Substitutions in a nanobody designed against CutA

The target is the divalent-cation tolerance protein CutA: MILVYSTFPNEEKALEIGRKLLEKRLIACFNAFEIRSGYWWKGEIVQDKEWAAIFKTTEEKEKELYEELRKLHPYETPAIFTLKVENVLTEYMNWLRESVL

The starting nanobody, numbered sequentially along its chain, is: QVQLAETGGGLVQPGGARTLSCAASESLFKIYGLGWYRQAPGKPRELVAEITRGGGTIYGDSLKGRFTISRDNAANTVNLQMNNLAPEDTALYYCNAATTGPHYGKEYWGQGTQVTVSS

Predicted complex (target, then binder):
């Protein structure tokens, strides 16, 4: 299985996009949470408030998930990246595969 | 389409104070960082202040300590409190909405509000 991570401007966008990806069977589930961001902006280090989501799916869905996530994403250059899961509980993996059929 | 509207400009005495307000459309306010820029006659447009969704702020170098930017999330406004105004603060003040940090992208401008400090 894989985890695809992305950040969003607010909760509404994170949940809306997560729901649409579920409806398309591109993900089995997602987790969304508030984050504090720090980054360089115009020569200063600034703090920001954002939302993150972890989208859980199979490796076979990755390409299509990226395409749809970019299409739905409110940012032009969003953070989108994949973390490969080395080990997972077998029953959870079975459920995850069935959820993205 | 007009998605940013500035108010609060006008004539001010030297040493005076004034608050500018920018009403942003809900979609801009929820997605973008918000800020103020100004342009005096014959000068380039310059940064006054910017504020992120999380409250991080940036000010123009000459403006620290006199100007304060804030967000009102309930009203979808960004406000600029200006104190100890001087003739050199006379300019057309623009509200700006832009993506901040690594997100790249779009930028939106209001029509501007004139602040004139008499001398």
């Amino acid at each position: 299985m894989i985890l695809v991570y992305s950040t969003f401007p607010n909760e509404e966008k994170a949940l809306e996009i997560g729901r649409k990806l579920l409806e398309k069977r591109l993900i089995a589930c997602f987790n969304a949470f508030e984050i504090r961001s720090g980054y360089w902006w115009k020569g200063e280090i600034v703090q920001d408030k954002e939302w993150a989501a972890i989208f859980k799916t199979t490796e076979e869905k990755e390409k299509e998930l990226y395409e749809e996530l970019r299409k739905l994403h409110p940012y032009e250059t969003p953070a989108i990246f994949t973390l490969k899961v080395e080990n997972v509980l077998t029953e959870y993996m079975n459920w995850l595969r069935e959820s993205v059929l | 389409q007009v998605q940013l509207a500035e108010t609060g400009g006008g004539l001010v005495q030297p040493g005076g104070a004034r608050t500018l307000s920018c009403a942003a459309s809900e979609s801009l306010f929820k997605i973008y960082g918000l800020g103020w820029y100004r342009q005096a006659p014959g000068k380039p447009r310059e940064l006054v202040a910017e504020i992120t969704r999380g409250g991080g702020t940036i000010y123009g170098d000459s403006l620290k300590g006199r100007f304060t930017i804030s967000r009102d999330n309930a009203a979808n406004t960004v406000n600029l409190q200006m104190n100890n105004l001087a003739p050199e603060d006379t300019a057309l003040y623009y509200c700006n909405a832009a993506t901040t940090g690594p997100h790249y992208g779009k930028e939106y401008w209001g029509q501007g509000t004139q602040v004139t400090v008499s001398s």

Every structure and every effect on binding described here comes from computation, and none from experiment.

The first mutant combines G56A and I58Y in CDR2, and its predicted engagement with the target fades. In the starting design, our template for now, Gly56 makes a main-chain hydrogen bond with the target's Gln47, while Ile58 lies against Trp41, Lys42, Glu44 and Val46. The mutant cannot be placed reliably. Both substitutions add bulk where the proteins already meet, so either could be crowding the interface.

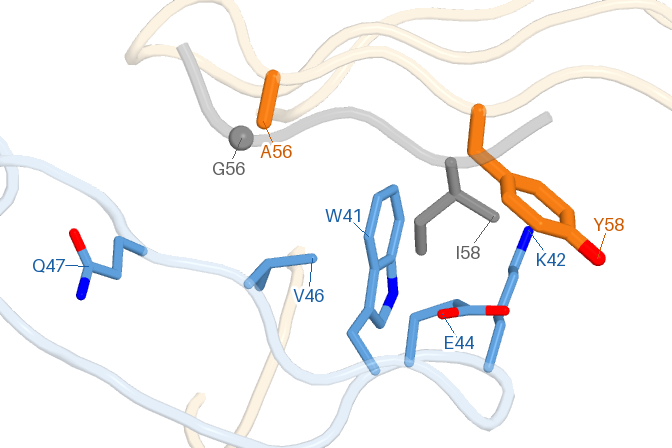
G56A and I58Y near the target's Trp41, Lys42, Glu44, Val46 and Gln47, with old side chains gray, new ones orange and target residues blue. Dashes in these pictures mark polar contacts in a single prediction; the description keeps to bonds found in a majority of the models.

The binder bearing I31Y in CDR1 and G101I in CDR3 falls far short of the template in the prediction. Ile31 normally rests on the target's Pro9, and Gly101 only grazes Tyr39, Trp40 and Trp41. No dependable complex emerges. Tyrosine may fit poorly against the proline, or a branched side chain may restrict a turn that needs glycine.

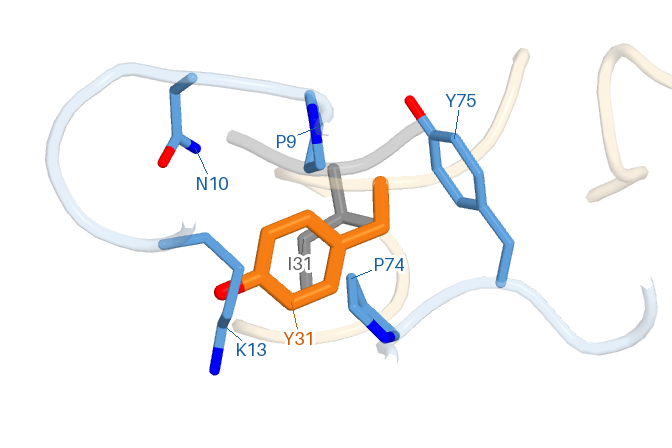
I31Y with the target's Pro9, Asn10, Lys13, Pro74 and Tyr75.

Against the template, G105Y in CDR3 is predicted to bind worse. Gly105 has only a glancing contact with the target's Glu76, and with tyrosine there the binding mode becomes uncertain. Since this substitution stands alone, it suggests that a residue can matter through its size or backbone flexibility while hardly touching the target.

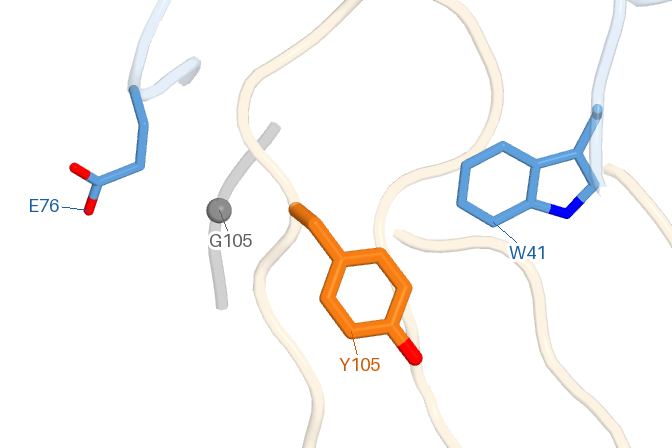
G105Y with the target's Trp41 and Glu76.

With T99D and G101R, both in CDR3, modelled engagement weakens. Thr99 brushes the target's Trp41, and Gly101 sits at the edge of Tyr39, Trp40 and Trp41. The mutant's position is unresolved, so I can only infer that charges are awkward beside this aromatic patch, or that the loop again misses its glycine.

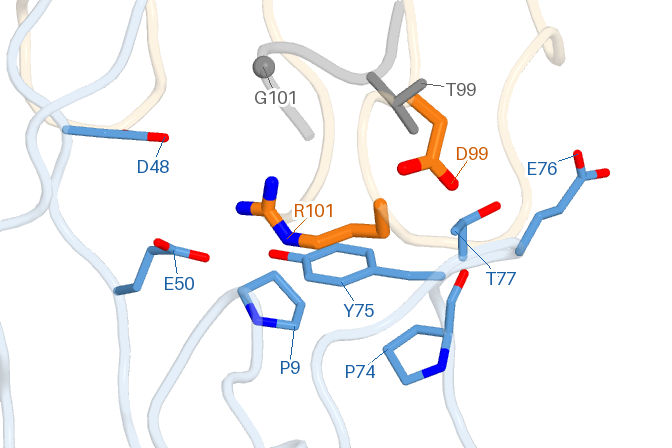
T99D and G101R, laid onto the template's pose, with the target's Asp48, Glu50, Tyr75, Glu76 and Thr77.

The CDR3 mutant carrying T99P and Y104N is predicted to outperform the template. Where Thr99 merely brushed the target's Trp41, Pro99 forms a backbone hydrogen bond to it. Asn104, like the tyrosine, only skims Glu76 and Thr77. The binder's Glu50 trades its hydrogen bond to Trp41 for packing, and Thr52 also settles against that ring. Meanwhile His103 loses its hydrogen bond to the target's Glu50, and Lys106 leaves the target's Glu76. Proline may hold the loop in a shape that suits Trp41, although the credit belongs to the pair. This mutant becomes the template.

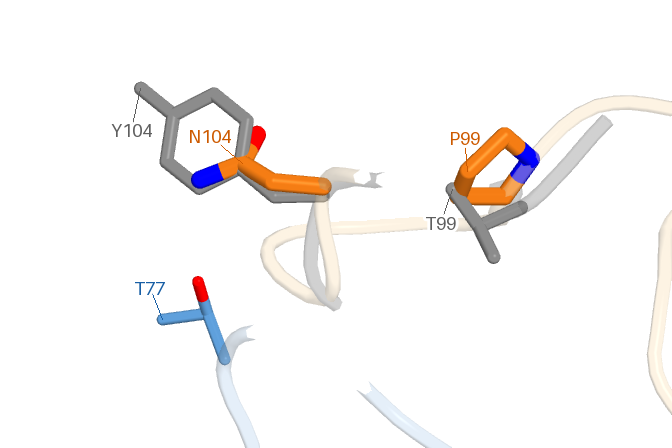
T99P and Y104N with the target's Thr77.

Relative to the new template, I58W in CDR2 with G105R in CDR3 is expected to bind far worse. Ile58 was in contact with the target's Trp41, Glu44 and Val46, and Gly105 was just within reach of Glu76. Arginine might look like a partner for that glutamate, but no credible arrangement is found. Both positions have now twice received larger residues in unfavorable mutants, which hints at limited room.

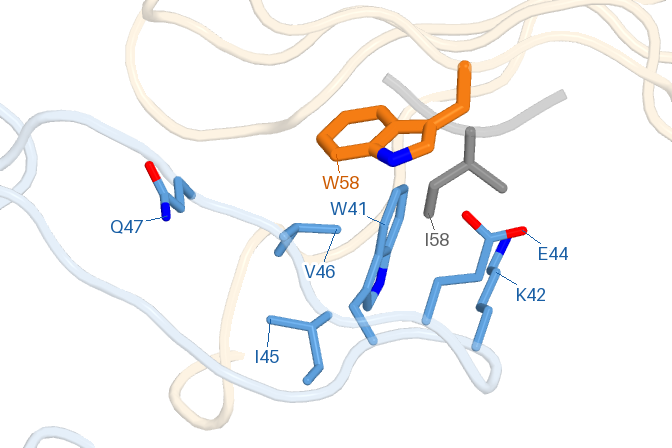
I58W with the target's Trp41, Lys42, Glu44 and Val46.

G54L, alone in CDR2, sharply reduces predicted engagement. Gly54 hydrogen-bonds through its backbone to the target's Asp48, and the leucine mutant has no well-defined placement. Leucine has the backbone atoms to make the same bond, so the likelier trouble is a side chain that collides or prevents the loop from turning as it did.

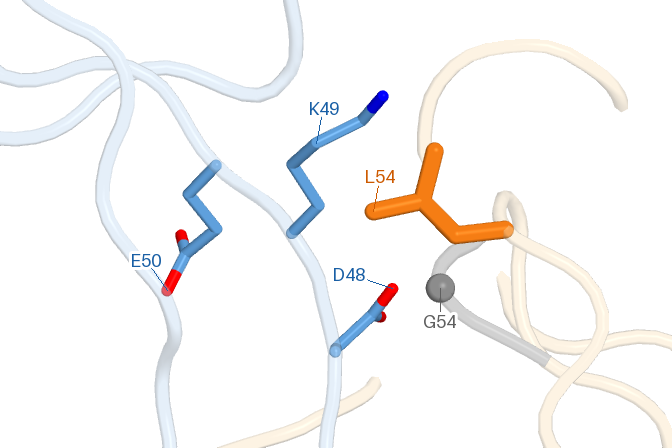
G54L with the target's Asp48, Lys49 and Glu50.

The binder with I58R in CDR2 and N104L in CDR3 is computed to underperform the template by a wide margin. It replaces the hydrophobic contact of Ile58 on the target's Trp41, Glu44 and Val46 with a long, charged side chain, and puts leucine where Asn104 skimmed Glu76 and Thr77. The model offers no trustworthy complex. The result fits a size limit at position 58, but the leucine may contribute.

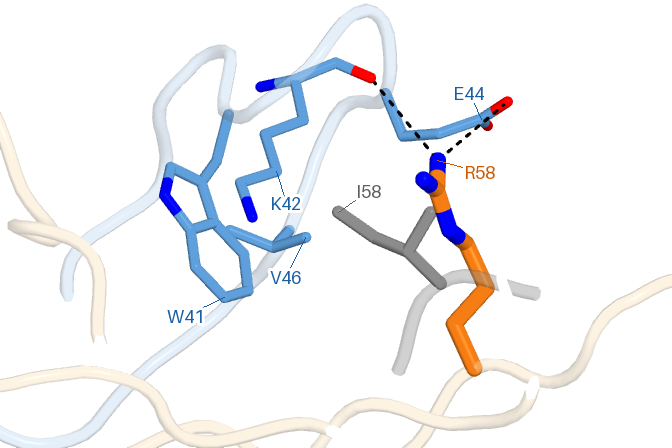
I58R with the target's Trp41, Lys42, Glu44 and Val46.

Compared with the template, H103N in CDR3 binds worse in the model. His103 leans on the target's Tyr75 and makes a main-chain hydrogen bond with Thr77. Asn103 keeps the tyrosine contact but loses the bond. The histidine ring probably seats the loop so that its backbone lines up with the target's.

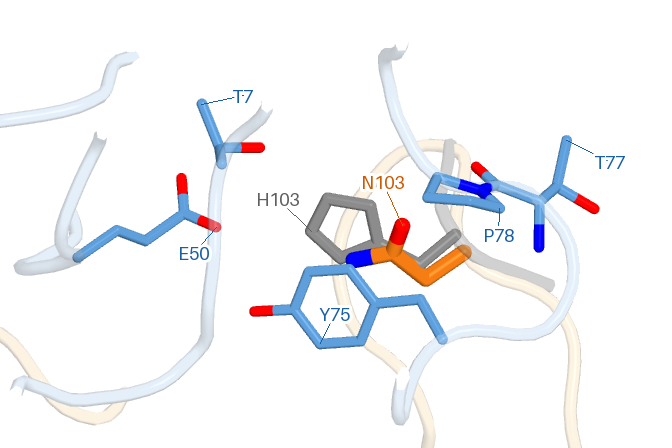
H103N with the target's Glu50, Tyr75, Thr77 and Pro78.

Pairing P99Y with T100V in CDR3 likely lessens engagement. Tyr99 reaches the target's Tyr75 but gives up the backbone hydrogen bond that Pro99 made to Trp41. Val100 sits on Tyr39 and Trp41 as threonine did, without the hydroxyl to bond to Tyr39. The binder's Glu50 and Thr52 stop packing on Trp41, though Glu50 regains its hydrogen bond there and His103 adds one to the backbone of Thr77. Much of the earlier rearrangement around Trp41 is undone, which may explain the decline.

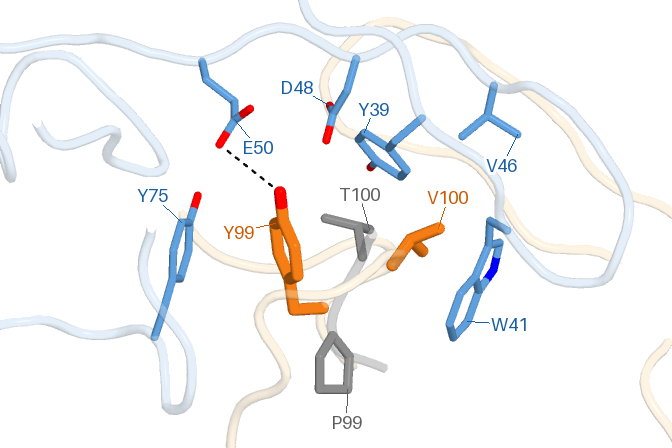
P99Y and T100V with the target's Tyr39, Trp41 and Tyr75.

The binder bearing G54N in CDR2 trails the template by a long way in the prediction. The backbone bond from Gly54 to the target's Asp48 gives way to an indeterminate binding mode. Asparagine is polar and often stands in for glycine in turns, yet it shares leucine's fate, so I suspect there is little room here for a side chain.

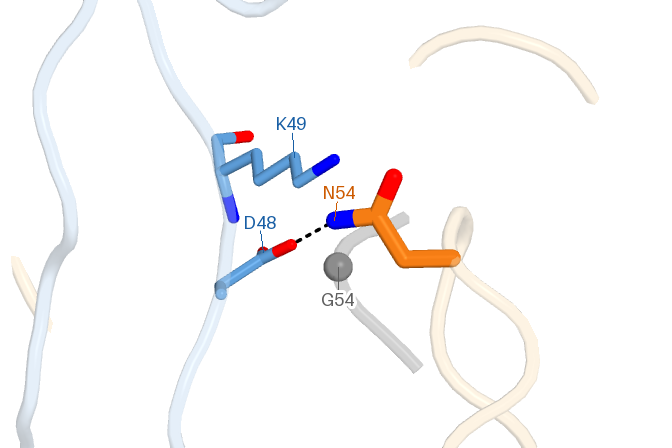
G54N with the target's Asp48 and Lys49.

Versus the template, T52V with G54H, both in CDR2, is predicted to bind much worse. Thr52 nestles against the target's Trp41, Val46 and Asp48 and hydrogen-bonds to the backbone of Gln47, while Gly54 bonds to Asp48. The mutant finds no convincing seat. Valine removes a hydroxyl, but replacing Gly54 has already been very costly on its own, so we learn little about position 52.

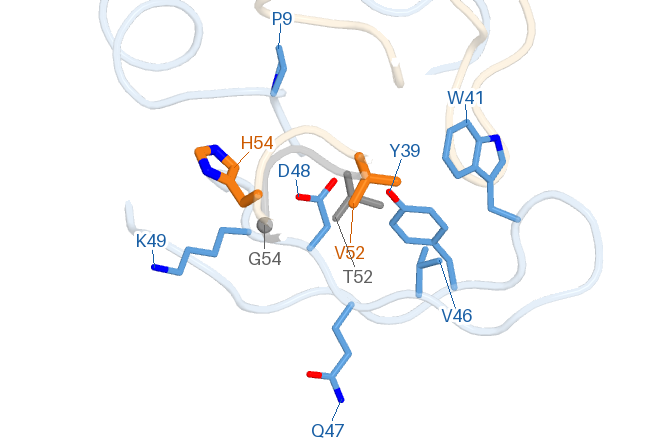
T52V and G54H with the target's Trp41, Val46, Gln47 and Asp48.

With T100R and N104S in CDR3, computed engagement drops steeply. Thr100 fits against the target's Tyr39 and Trp41 and hydrogen-bonds to the tyrosine, whereas Asn104 is peripheral, beside Glu76 and Thr77. The resulting complex is too uncertain to read. Forcing arginine into threonine's small space seems the likelier cause, but neither substitution is tested alone.

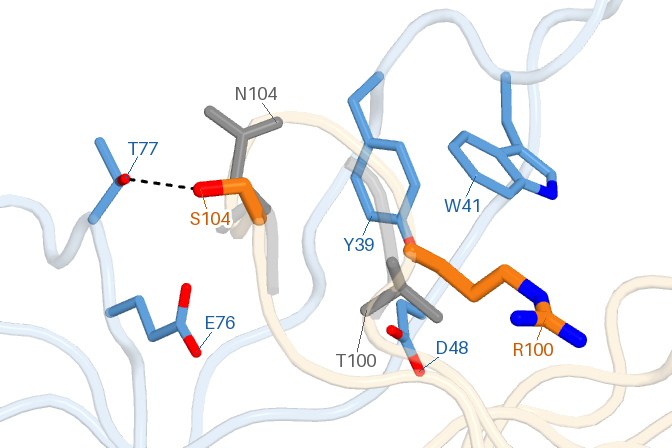
T100R and N104S with the target's Tyr39, Trp41, Glu76 and Thr77.

The binder carrying E50L and I58V in CDR2 outperforms the template in the model. Leu50 still packs against the target's Trp41 and Lys42, without the salt bridge that glutamate made to the lysine. The binder's Glu107 now pairs with Lys42, and framework Tyr37 loses its hydrogen bond to it. Val58 keeps the Glu44 contact but withdraws from Trp41 and Val46. Leucine plausibly suits the tryptophan ring and the lysine's hydrocarbon stem better than a carboxylate does, though valine's share is unknown. Both substitutions pass into the template.

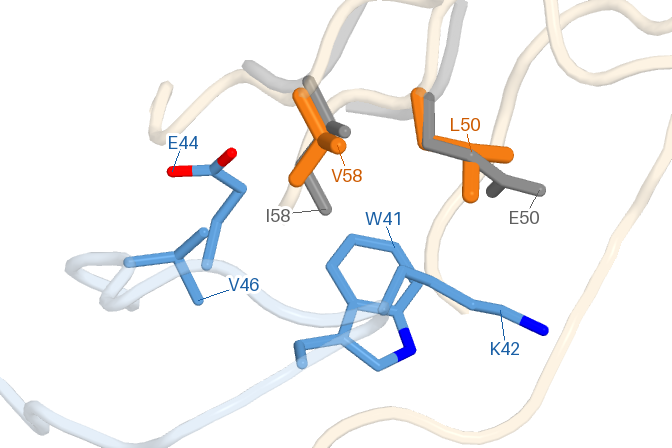
E50L and I58V with the target's Trp41, Lys42, Glu44 and Val46.

Against that template, R53P in CDR2 is predicted to bind better. Arg53 packed on the target's Pro9 and Asp48, formed salt bridges with its Asp48 and Glu50, and hydrogen-bonded to Tyr75 and, through the backbone, to Asp48. Pro53 merely grazes Pro9. The backbone bond from Gly54 to Asp48 passes to Gly56, and Thr52 lets go of the target's Val46 and Gln47. Ile31 gains contact with the target's Pro74, and Tyr37 recovers its bond to Lys42. These contacts do not readily explain the gain; proline may stiffen the loop or avoid the cost of burying a charge. R53P is carried forward.

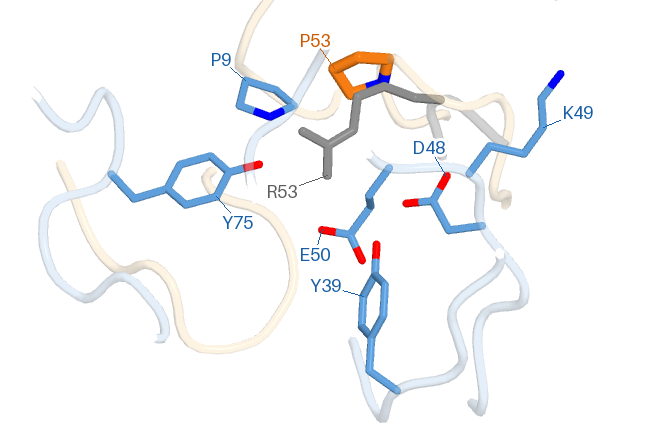
R53P with the target's Pro9, Asp48, Glu50 and Tyr75.

Combining G56K and Y59R in CDR2 greatly weakens predicted engagement. Lys56 lies against the target's Asp48 but lacks the backbone hydrogen bond that Gly56 made, and Arg59, like the tyrosine, hardly reaches Glu44. The binder's Val58 loses contact with Lys42, and Asn104 loses a hydrogen bond to Thr77. Gains elsewhere, from Ile31 to Pro9, Lys106 to Glu76 and Glu107 to Lys42, do not appear to compensate. Positive charge near acidic residues is evidently not enough.

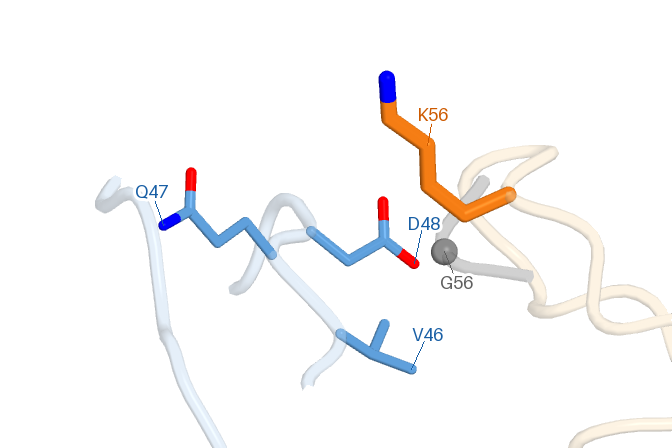
G56K with the target's Val46, Gln47 and Asp48.

The binder bearing K30Y in CDR1 is predicted to fall far below the template. Lys30 forms a salt bridge with the target's Glu12 and a backbone hydrogen bond to Asn10, whereas Tyr30 only brushes Pro9 and Asn10. Farther away, His103 loses its main-chain bonds with Glu76 and Thr77, the bond to Asp48 returns from Gly56 to Gly54, and Thr100 and Pro102 settle on Tyr39. The lysine seems to be an anchor that helps position all three loops.

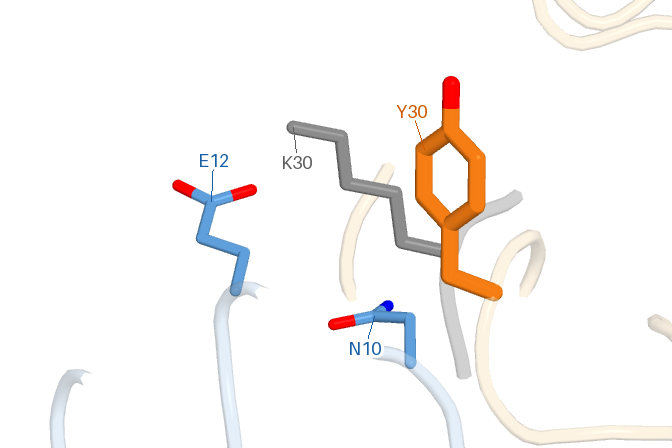
K30Y with the target's Asn10 and Glu12.

The best design overall carries E50L, R53P, I58V, T99P and Y104N. It is predicted to bind far better than the starting nanobody, with moderate confidence in the modelled interface. Its sequence is: QVQLAETGGGLVQPGGARTLSCAASESLFKIYGLGWYRQAPGKPRELVALITPGGGTVYGDSLKGRFTISRDNAANTVNLQMNNLAPEDTALYYCNAAPTGPHNGKEYWGQGTQVTVSS

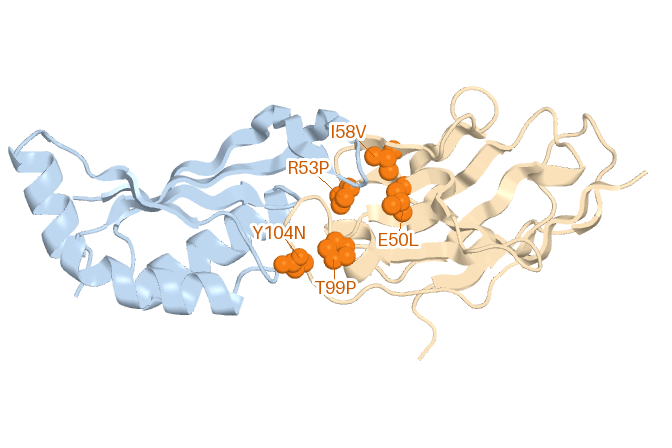
The whole final complex, with the target pale blue, the binder pale orange and side chains that differ from the start as orange spheres.

The predictions favor a binder that surrounds the target's Trp41 with compact, uncharged side chains. Leu50, Thr52, Val58 and Thr100 pack on it, and Pro99 adds a backbone hydrogen bond. The target's neighboring Lys42 takes packing from Leu50 and Val58 and a hydrogen bond from Tyr37. Its Asp48 is served by hydrogen bonds from Thr52 and the Gly56 backbone, with proline preferred to arginine at binder position 53.

Elsewhere, the models favor Lys30 opposite the target's Glu12 and Asn10, and hydrophobic Ile31 against Pro74 and Tyr75. His103 should stay on Tyr75, with its backbone bonded to Glu76 and Thr77, beside a polar Asn104 that also bonds to Thr77.

What the predictions mostly disfavor is added bulk. The single substitutions argue for keeping Gly54, Lys30 and His103 and for avoiding tyrosine at 105. Paired substitutions suggest, less firmly, keeping glycine at 56 and 101 and avoiding aromatic residues or arginine at 58 and arginine at 100. Apart from Lys30, this target appears to reward close fit and well-placed backbone more than charge pairing.